Side-chain swaps in a minibinder against 6-carboxy-5,6,7,8-tetrahydropterin synthase

The target is 6-carboxy-5,6,7,8-tetrahydropterin synthase from Phycisphaerae.

Target sequence: MFSVTISRVFAAAHAIRLYDGALETVHGHNWTVDVSVASDALDDIEVVMDFHALEQTVDALLAKAHNGNLNDLPPFSEGVNPTAERVAMWIGGEVAKTLPDQARLEEVRVGEAPGCVATYRPASGV

Starting binder sequence: GLERPLAVLRVVAIRQARREMGPDIEIELLASNILEPPDGDDVGHVAFFDFRVVARGRTYTVFVLANAQPRPPSEELTEDGEIDVTLDIAREN

Predicted starting complex, target first:
Amino acid sequence: MFSVTISRVFAAAHAIRLYDGALETVHGHNWTVDVSVASDALDDIEVVMDFHALEQTVDALLAKAHNGNLNDLPPFSEGVNPTAERVAMWIGGEVAKTLPDQARLEEVRVGEAPGCVATYRPASGV
Amino acid sequence: GLERPLAVLRVVAIRQARREMGPDIEIELLASNILEPPDGDDVGHVAFFDFRVVARGRTYTVFVLANAQPRPPSEELTEDGEIDVTLDIAREN
Repeated sequence: MFSVTISRVFAAAHAIRLYDGALETVHGHNWTVDVSVASDALDDIEVVMDFHALEQTVDALLAKAHNGNLNDLPPFSEGVNPTAERVAMWIGGEVAKTLPDQARLEEVRVGEAPGCVATYRPASGV
Repeated sequence: GLERPLAVLRVVAIRQARREMGPDIEIELLASNILEPPDGDDVGHVAFFDFRVVARGRTYTVFVLANAQPRPPSEELTEDGEIDVTLDIAREN
């Protein structure tokens, strides 16, 4: 099995609904993102997938969030709490739609602050 | 509306970049944005700055984020010292 990973940083603000139902004050982070794609086999030029294609996909997604408020971006504008876990799931879900047939999303890691990383791993199968 | 806070926070952001990466770096603003404070308060902005920075012959894209809030009282107050800014800086390769 092989995997490839790309890393990015983006800046965005968010506000989380807290346990008492209150919305916290909007505040910003520089978020770190690691996207890992895996395959059991290599393609006809012996790669999991083209790094450039993966970079373009991730860059287009992050551009929707960069320098903005995550609470204004779907799905977070539609009731999903914009936690690091849900941001990881959002990125992973969108990337998974674009992968070549032999490749699958392995995981997405989203860092909200130094040492504070949430990991999304899809359930087996996609 | 938001031009004054953005201009102040830009100055603070540039100073932070020079503290982190060196006083003699070349800095070019690539993009900026600012979000309104909650409930229309005068302070409480989130400001974003994308800079191109040249340091020691290398070019970086640098994100400086400013979370602004009213500064607690202190023995020495200045015009810009009434805003307490939490800054975060990250580089993209």

All structures and outcomes here are a model's predictions, untested by experiment.

1. The starting binder is the first reference, the design a mutant must beat for its swaps to be kept. V46→T changes a valine on the binder's second strand that rests against target A13, V26 and H27. Relative to the reference, predicted binding is essentially unchanged, and V46 stays. Threonine only grazes those residues and target G28. It has nearly the shape of valine, which may be why the looser fit costs little.

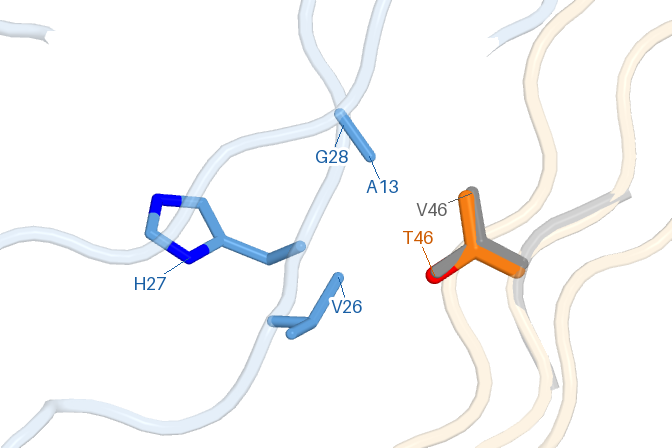
V46→T beside target A13, V26, H27 and G28, with the old side chain gray, the new one orange and target residues blue. Each close-up shows one of several predicted models, with close polar atoms joined by dashes; the text counts only contacts that most of the models share.

2. F48→D replaces a second-strand ring that lies across target A11, A12, A13, N67 and G68. Predicted affinity is severely compromised, and the swap is dropped. The model cannot place this mutant reliably, so there are no new contacts to read. A likely cause is the cost of stripping water from a carboxylate on an alanine-rich patch with no positive charge to pair with it.

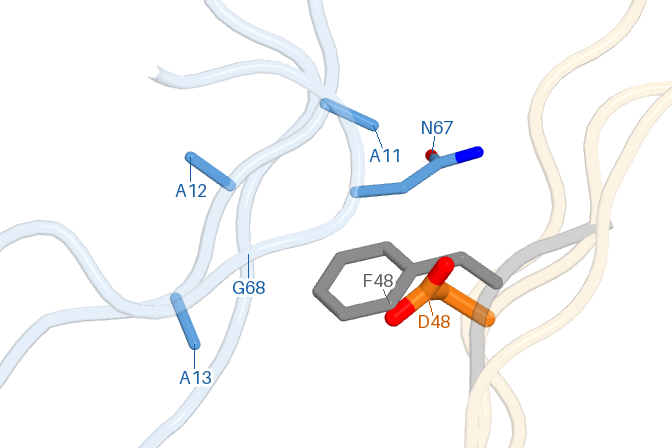
F48→D laid onto the reference's pose, with target A11, A12, A13, N67 and G68.

3. F63→T and L65→H arrive together on the binder's third strand. F63 touches target V9, F10 and H66 and makes a backbone hydrogen bond to target N30, while L65 covers target G28 and H29. The pair likely disfavors complex formation strongly and is rejected. T63 retains only target H66. H65 meets target G28, H29 and N30, hydrogen-bonding to the G28 backbone and to N30. Binder D88 loses its hydrogen bonds to target N30, and binder D50 its packing against target H66. Losing the ring and crowding N30 are both plausible causes, but this mutant cannot separate them.

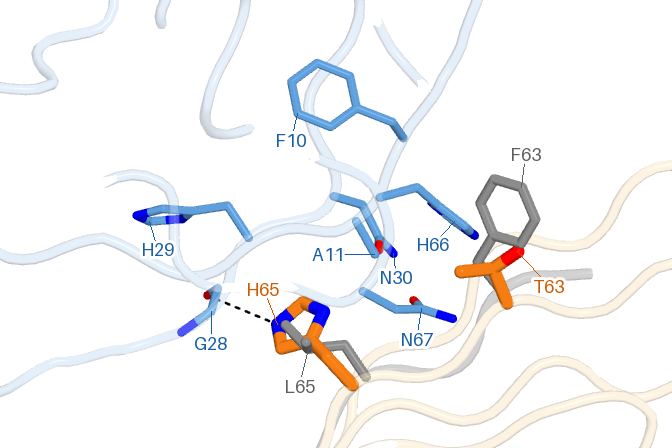
F63→T and L65→H with target F10, A11, G28, H29, N30, H66 and N67.

4. E92→D shortens a fourth-strand residue that has no lasting contact with the target. In terms of predicted binding, it is neither a gain nor a loss, so E92 remains. Aspartate just brushes target R8 and V9. Keeping the same charge at the rim of the interface probably changes too little to matter.

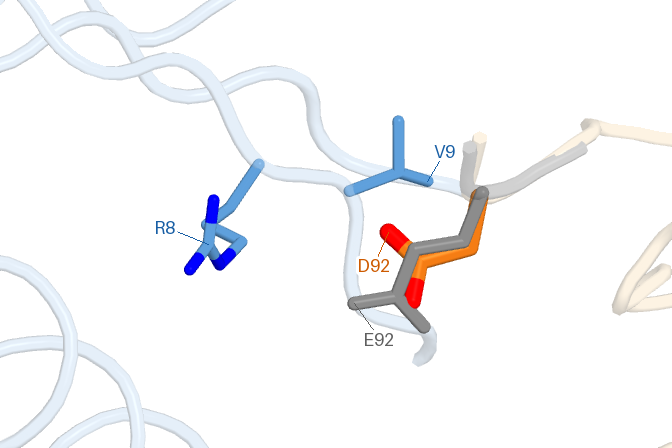
E92→D near target R8 and V9.

5. L65→V trims the binder leucine that covers target G28 and H29. Relative to the reference, predicted binding improves, and this mutant becomes the new reference. Valine touches the same two residues, so the contacts alone do not explain the gain. A shorter side chain may simply sit more comfortably this close to the target's strand.

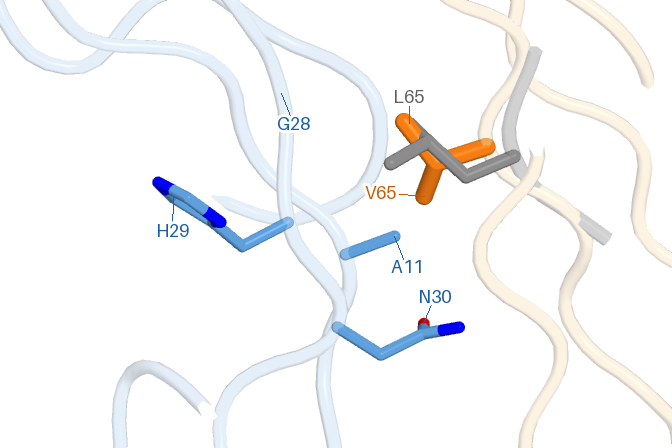
L65→V with target A11, G28, H29 and N30.

6. F48→E is paired with R91→K. The binder's ring spans target A11, A12, A13, N67 and G68, whereas its fourth-strand arginine hardly reaches target V9. Computed affinity is badly compromised, and neither swap is kept. No dependable bound arrangement emerges. The resemblance to F48→D points toward the negative charge at position 48, although a contribution from the lysine cannot be excluded.

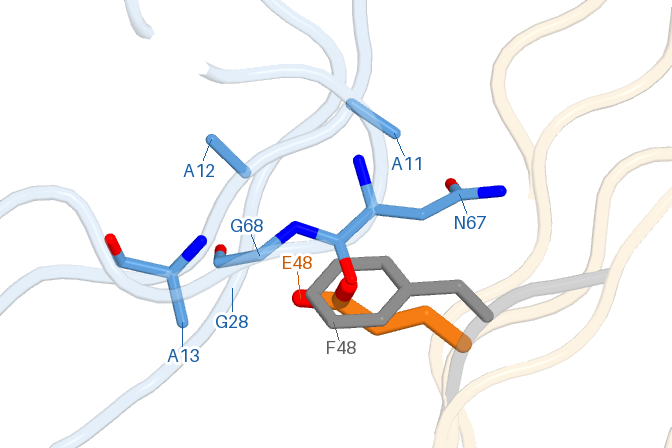
F48→E laid onto the reference's pose, with target A11, A12, A13, G28, N67 and G68.

7. A90→H enlarges a fourth-strand alanine that sits against target N30. The swap is predicted to leave complex formation largely unaffected, and A90 stays. Histidine keeps that contact and reaches target V9, while binder F63 loses touch with target F10. One contact may be offsetting the other, which is why a swap's neighbors deserve a look too.

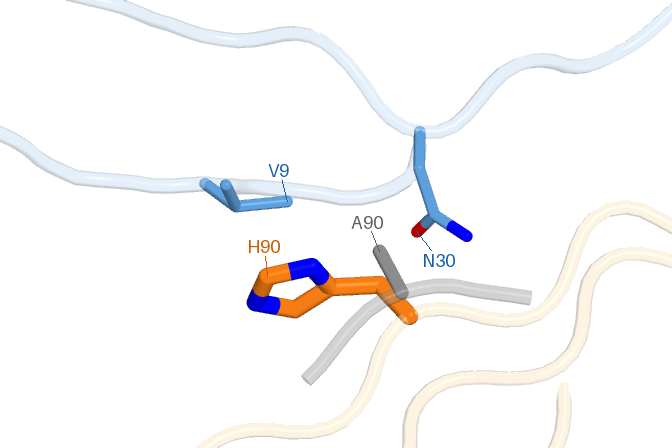
A90→H with target V9 and N30.

8. L35→Y puts an aromatic ring on the binder's first strand, where leucine leans on target N69. For modelled binding, this is neither a step forward nor a step back, and it is not kept. Tyrosine contacts target G68 and N69 and hydrogen-bonds to the N69 backbone, while binder F48 gives up target G68. A new hydrogen bond often just replaces one to water, which may be the case here.

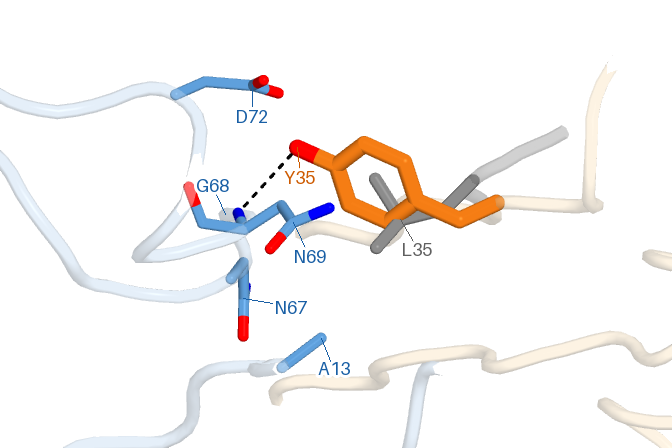
L35→Y with target A13, N67, G68, N69 and D72.

9. V65→S puts a small polar side chain in place of the binder valine lying over target G28 and H29. Predicted binding holds about level with the reference, which keeps V65. Serine trades that packing for a hydrogen bond to target N30. Binder T86 also comes against target N30, and binder F48 exchanges target G68 for G28. Since serine matches valine and valine beats leucine, compactness seems to count for more here than hydrophobicity.

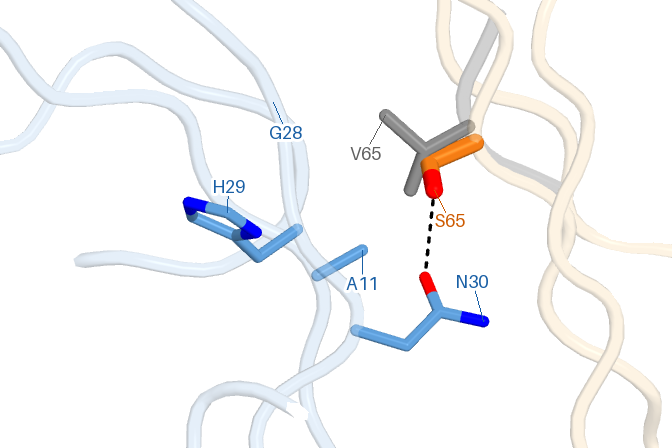
V65→S with target A11, G28, H29 and N30.

10. L35→I and A90→G alter binder residues that touch target N69 and N30, respectively. Predicted affinity is essentially unaltered, and the reference stands. Isoleucine contacts target G68 as well as N69. Glycine leaves target N30 and only skims target V9, while binder T86 gains a hydrogen bond to target N30. Both positions appear tolerant, though opposing effects could be hidden within the pair.

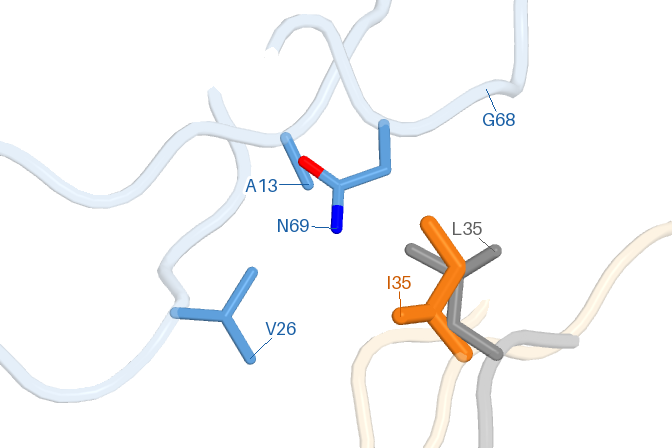
L35→I with target A13, V26, G68 and N69.

11. F48→S removes the binder's ring from target A11, A12, A13, N67 and G68. The model suggests that this leaves complex formation about as favorable as before, and F48 stays. Serine hydrogen-bonds to target N67, and binder L35 picks up contacts with target A12, A13 and N67. The ring is therefore apparently dispensable when its replacement is neutral and a neighbor can cover part of the vacated surface.

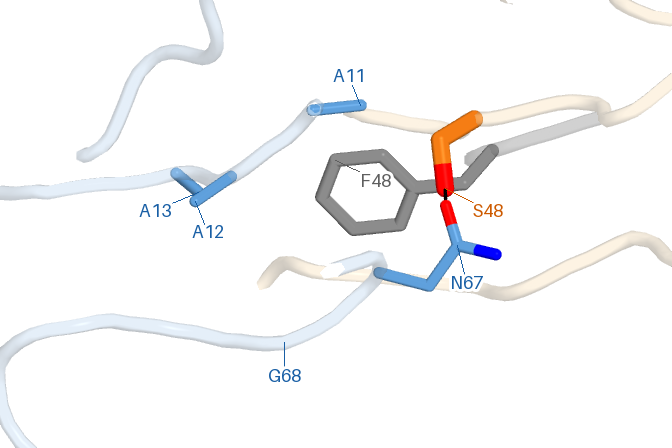
F48→S with target A11, A12, A13, N67 and G68.

12. F48→D returns, now in a binder carrying V65, again replacing the ring over target A11, A12, A13, N67 and G68. In terms of predicted binding, it is a long step backward and is discarded. Once more the model settles on no trustworthy complex. Because the small, polar serine is tolerated, negative charge is a better explanation than lost bulk.

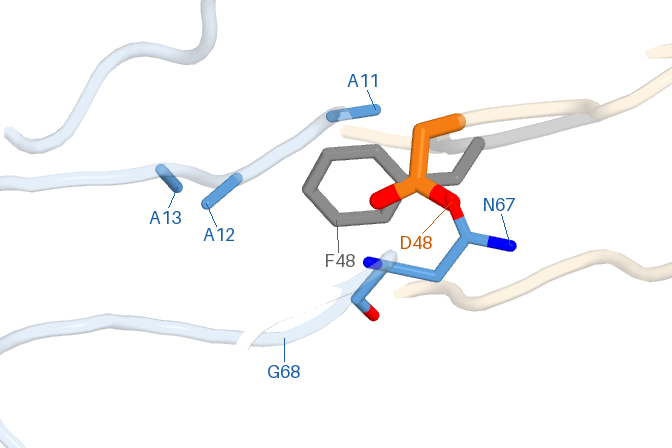
F48→D laid onto the pose of the V65 reference, with target A11, A12, A13, N67 and G68.

13. R91→V replaces the binder arginine that makes only glancing contact with target V9. Relative to the reference, predicted binding deteriorates, so R91 is retained. Valine has the same faint contact, and binder V46 gains one with target A13, neither of which explains the loss. Arginine may contribute through its charge or through the binder's own structure.

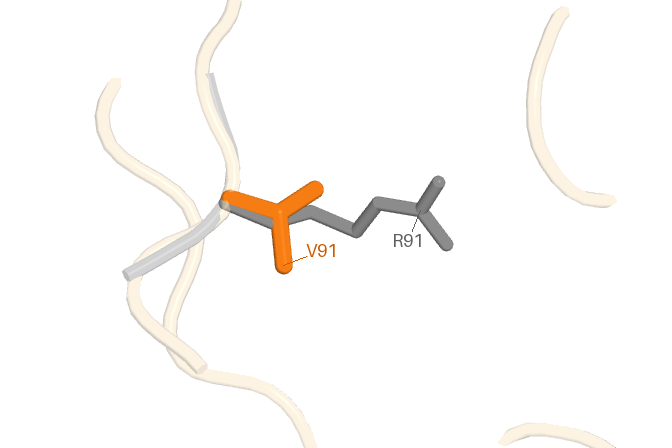
R91→V, with no target residue close enough to be drawn.

14. D50→Q changes a second-strand aspartate that hydrogen-bonds to target H66 and N67 and nestles against H66. Expected affinity is heavily compromised, and the swap is dropped. Glutamine makes neither bond and scarcely meets target H66. Binder F63 also loses target F10, while binder L35 gains target G68. In this mutant, the missing hydrogen bonds are the likeliest cause.

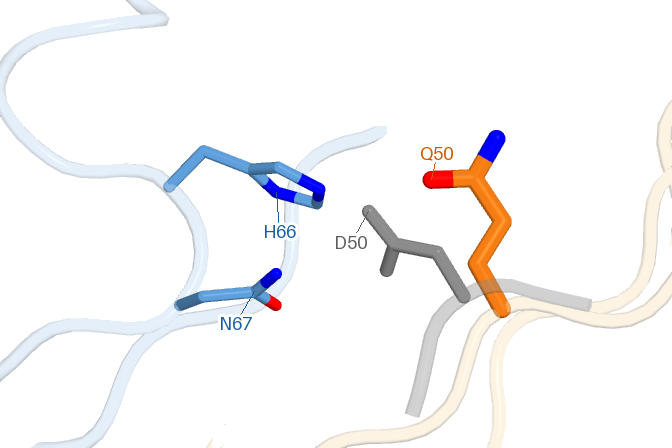
D50→Q with target H66 and N67.

15. A17→L enlarges a residue on the binder's first helix that has no persistent target contact. The swap is expected to leave complex formation unaffected and is not carried forward. Leucine does not engage the target either, so the position is probably too remote for the extra bulk to matter.

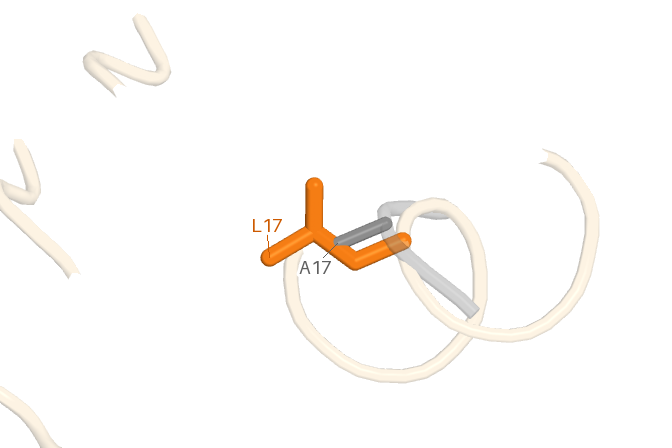
A17→L, with no target residue near enough to be shown.

16. P37→A replaces a first-strand proline that makes no stable contact with the target. In terms of predicted binding, it is an improvement, and A37 joins V65 in the reference. Alanine now rests on target V26, although binder F48 loses target G68. The new hydrophobic contact may supply the gain. Proline also restricts the backbone and lacks an amide hydrogen, so removing it may let the strand settle closer.

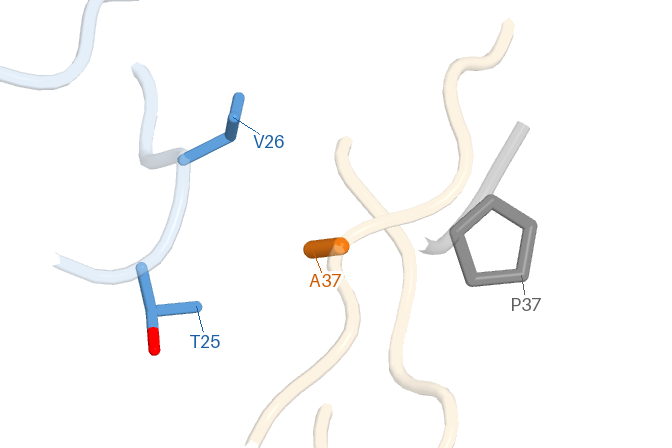
P37→A with target T25 and V26.

17. D50→Q now comes with A90→Y. The binder's aspartate touches target H66 and hydrogen-bonds to it and to target N67, while its alanine touches target N30. Predicted binding remains about the same, and neither swap is kept. This time glutamine preserves the aspartate's interactions. Tyrosine lies against target V9, binder L35 gains target G68, and binder V65 gains target N30. Binder F63 loses target F10, and binder D88 loses a hydrogen bond to target N30. The contrast with mutant 14 suggests that the bonds at position 50 matter more than the residue making them. Whether Y90, A37 or both let glutamine form them is unresolved.

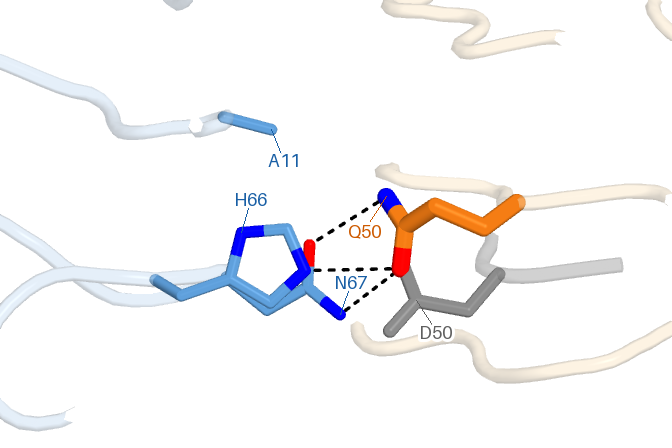
D50→Q with target A11, H66 and N67.

18. Q69→P and E82→N change two binder loop residues. Q69 lightly brushes target T25, and E82 has no regular target contact. Predicted affinity is improved, and both swaps enter the reference. Neither new residue holds a contact with the target. Around target N30, binder V65 gains packing, binder A90 loses it, and binder D88 loses its backbone hydrogen bonding. These shifts do not clearly explain the gain. Proline may stiffen its loop, or removing a negative charge may help, but neither swap can be credited alone.

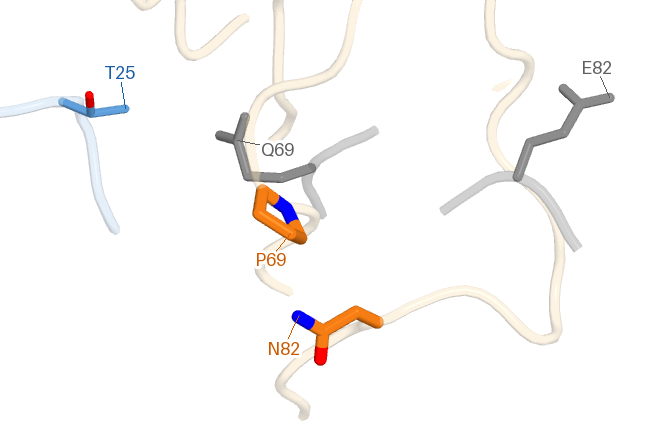
Q69→P and E82→N with target T25.

The best design overall is mutant 18, which carries P37→A, L65→V, Q69→P and E82→N. It is predicted to bind far better than the starting binder, and its interface is modelled with confidence.

Final binder sequence: GLERPLAVLRVVAIRQARREMGPDIEIELLASNILEAPDGDDVGHVAFFDFRVVARGRTYTVFVVANAPPRPPSEELTEDGNIDVTLDIAREN

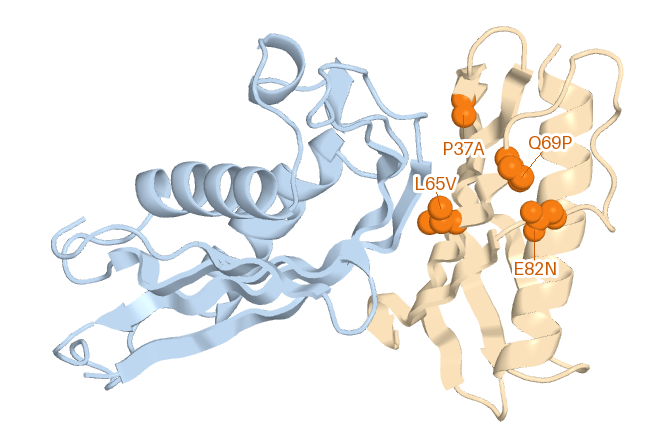
The whole final complex, with the target pale blue, the binder pale orange and the side chains that differ from the start as orange spheres.

The predictions favor a binder whose strands fit closely against the target and combine modest packing with specific hydrogen bonds. Binder position 50 needs a side chain that bonds to target H66 and N67, which aspartate does more dependably than glutamine. Position 48, facing target A11 to A13, suits a neutral residue, whether phenylalanine or serine. Position 65 prefers a compact valine or serine beside target G28 to N30, and position 37 does better with alanine against target V26 than with proline.

The rest of the modelled interface includes binder F63 on target V9, F10 and H66, a ring probably worth keeping although it is never swapped alone. Hydrogen bonds join binder N33 to target N67, binder N67 to target H27 and G28, and binder D88 to target N30, but no mutant changes these binder residues. In the binder's loops, P69 and N82 are favored as a pair.

The predictions argue against an acidic residue at binder position 48, lost hydrogen bonds at 50, valine in place of R91, and the combination of T63 with H65. The swaps tried at binder positions 17, 35, 46, 90 and 92 bring no clear predicted gain, even when they add contacts.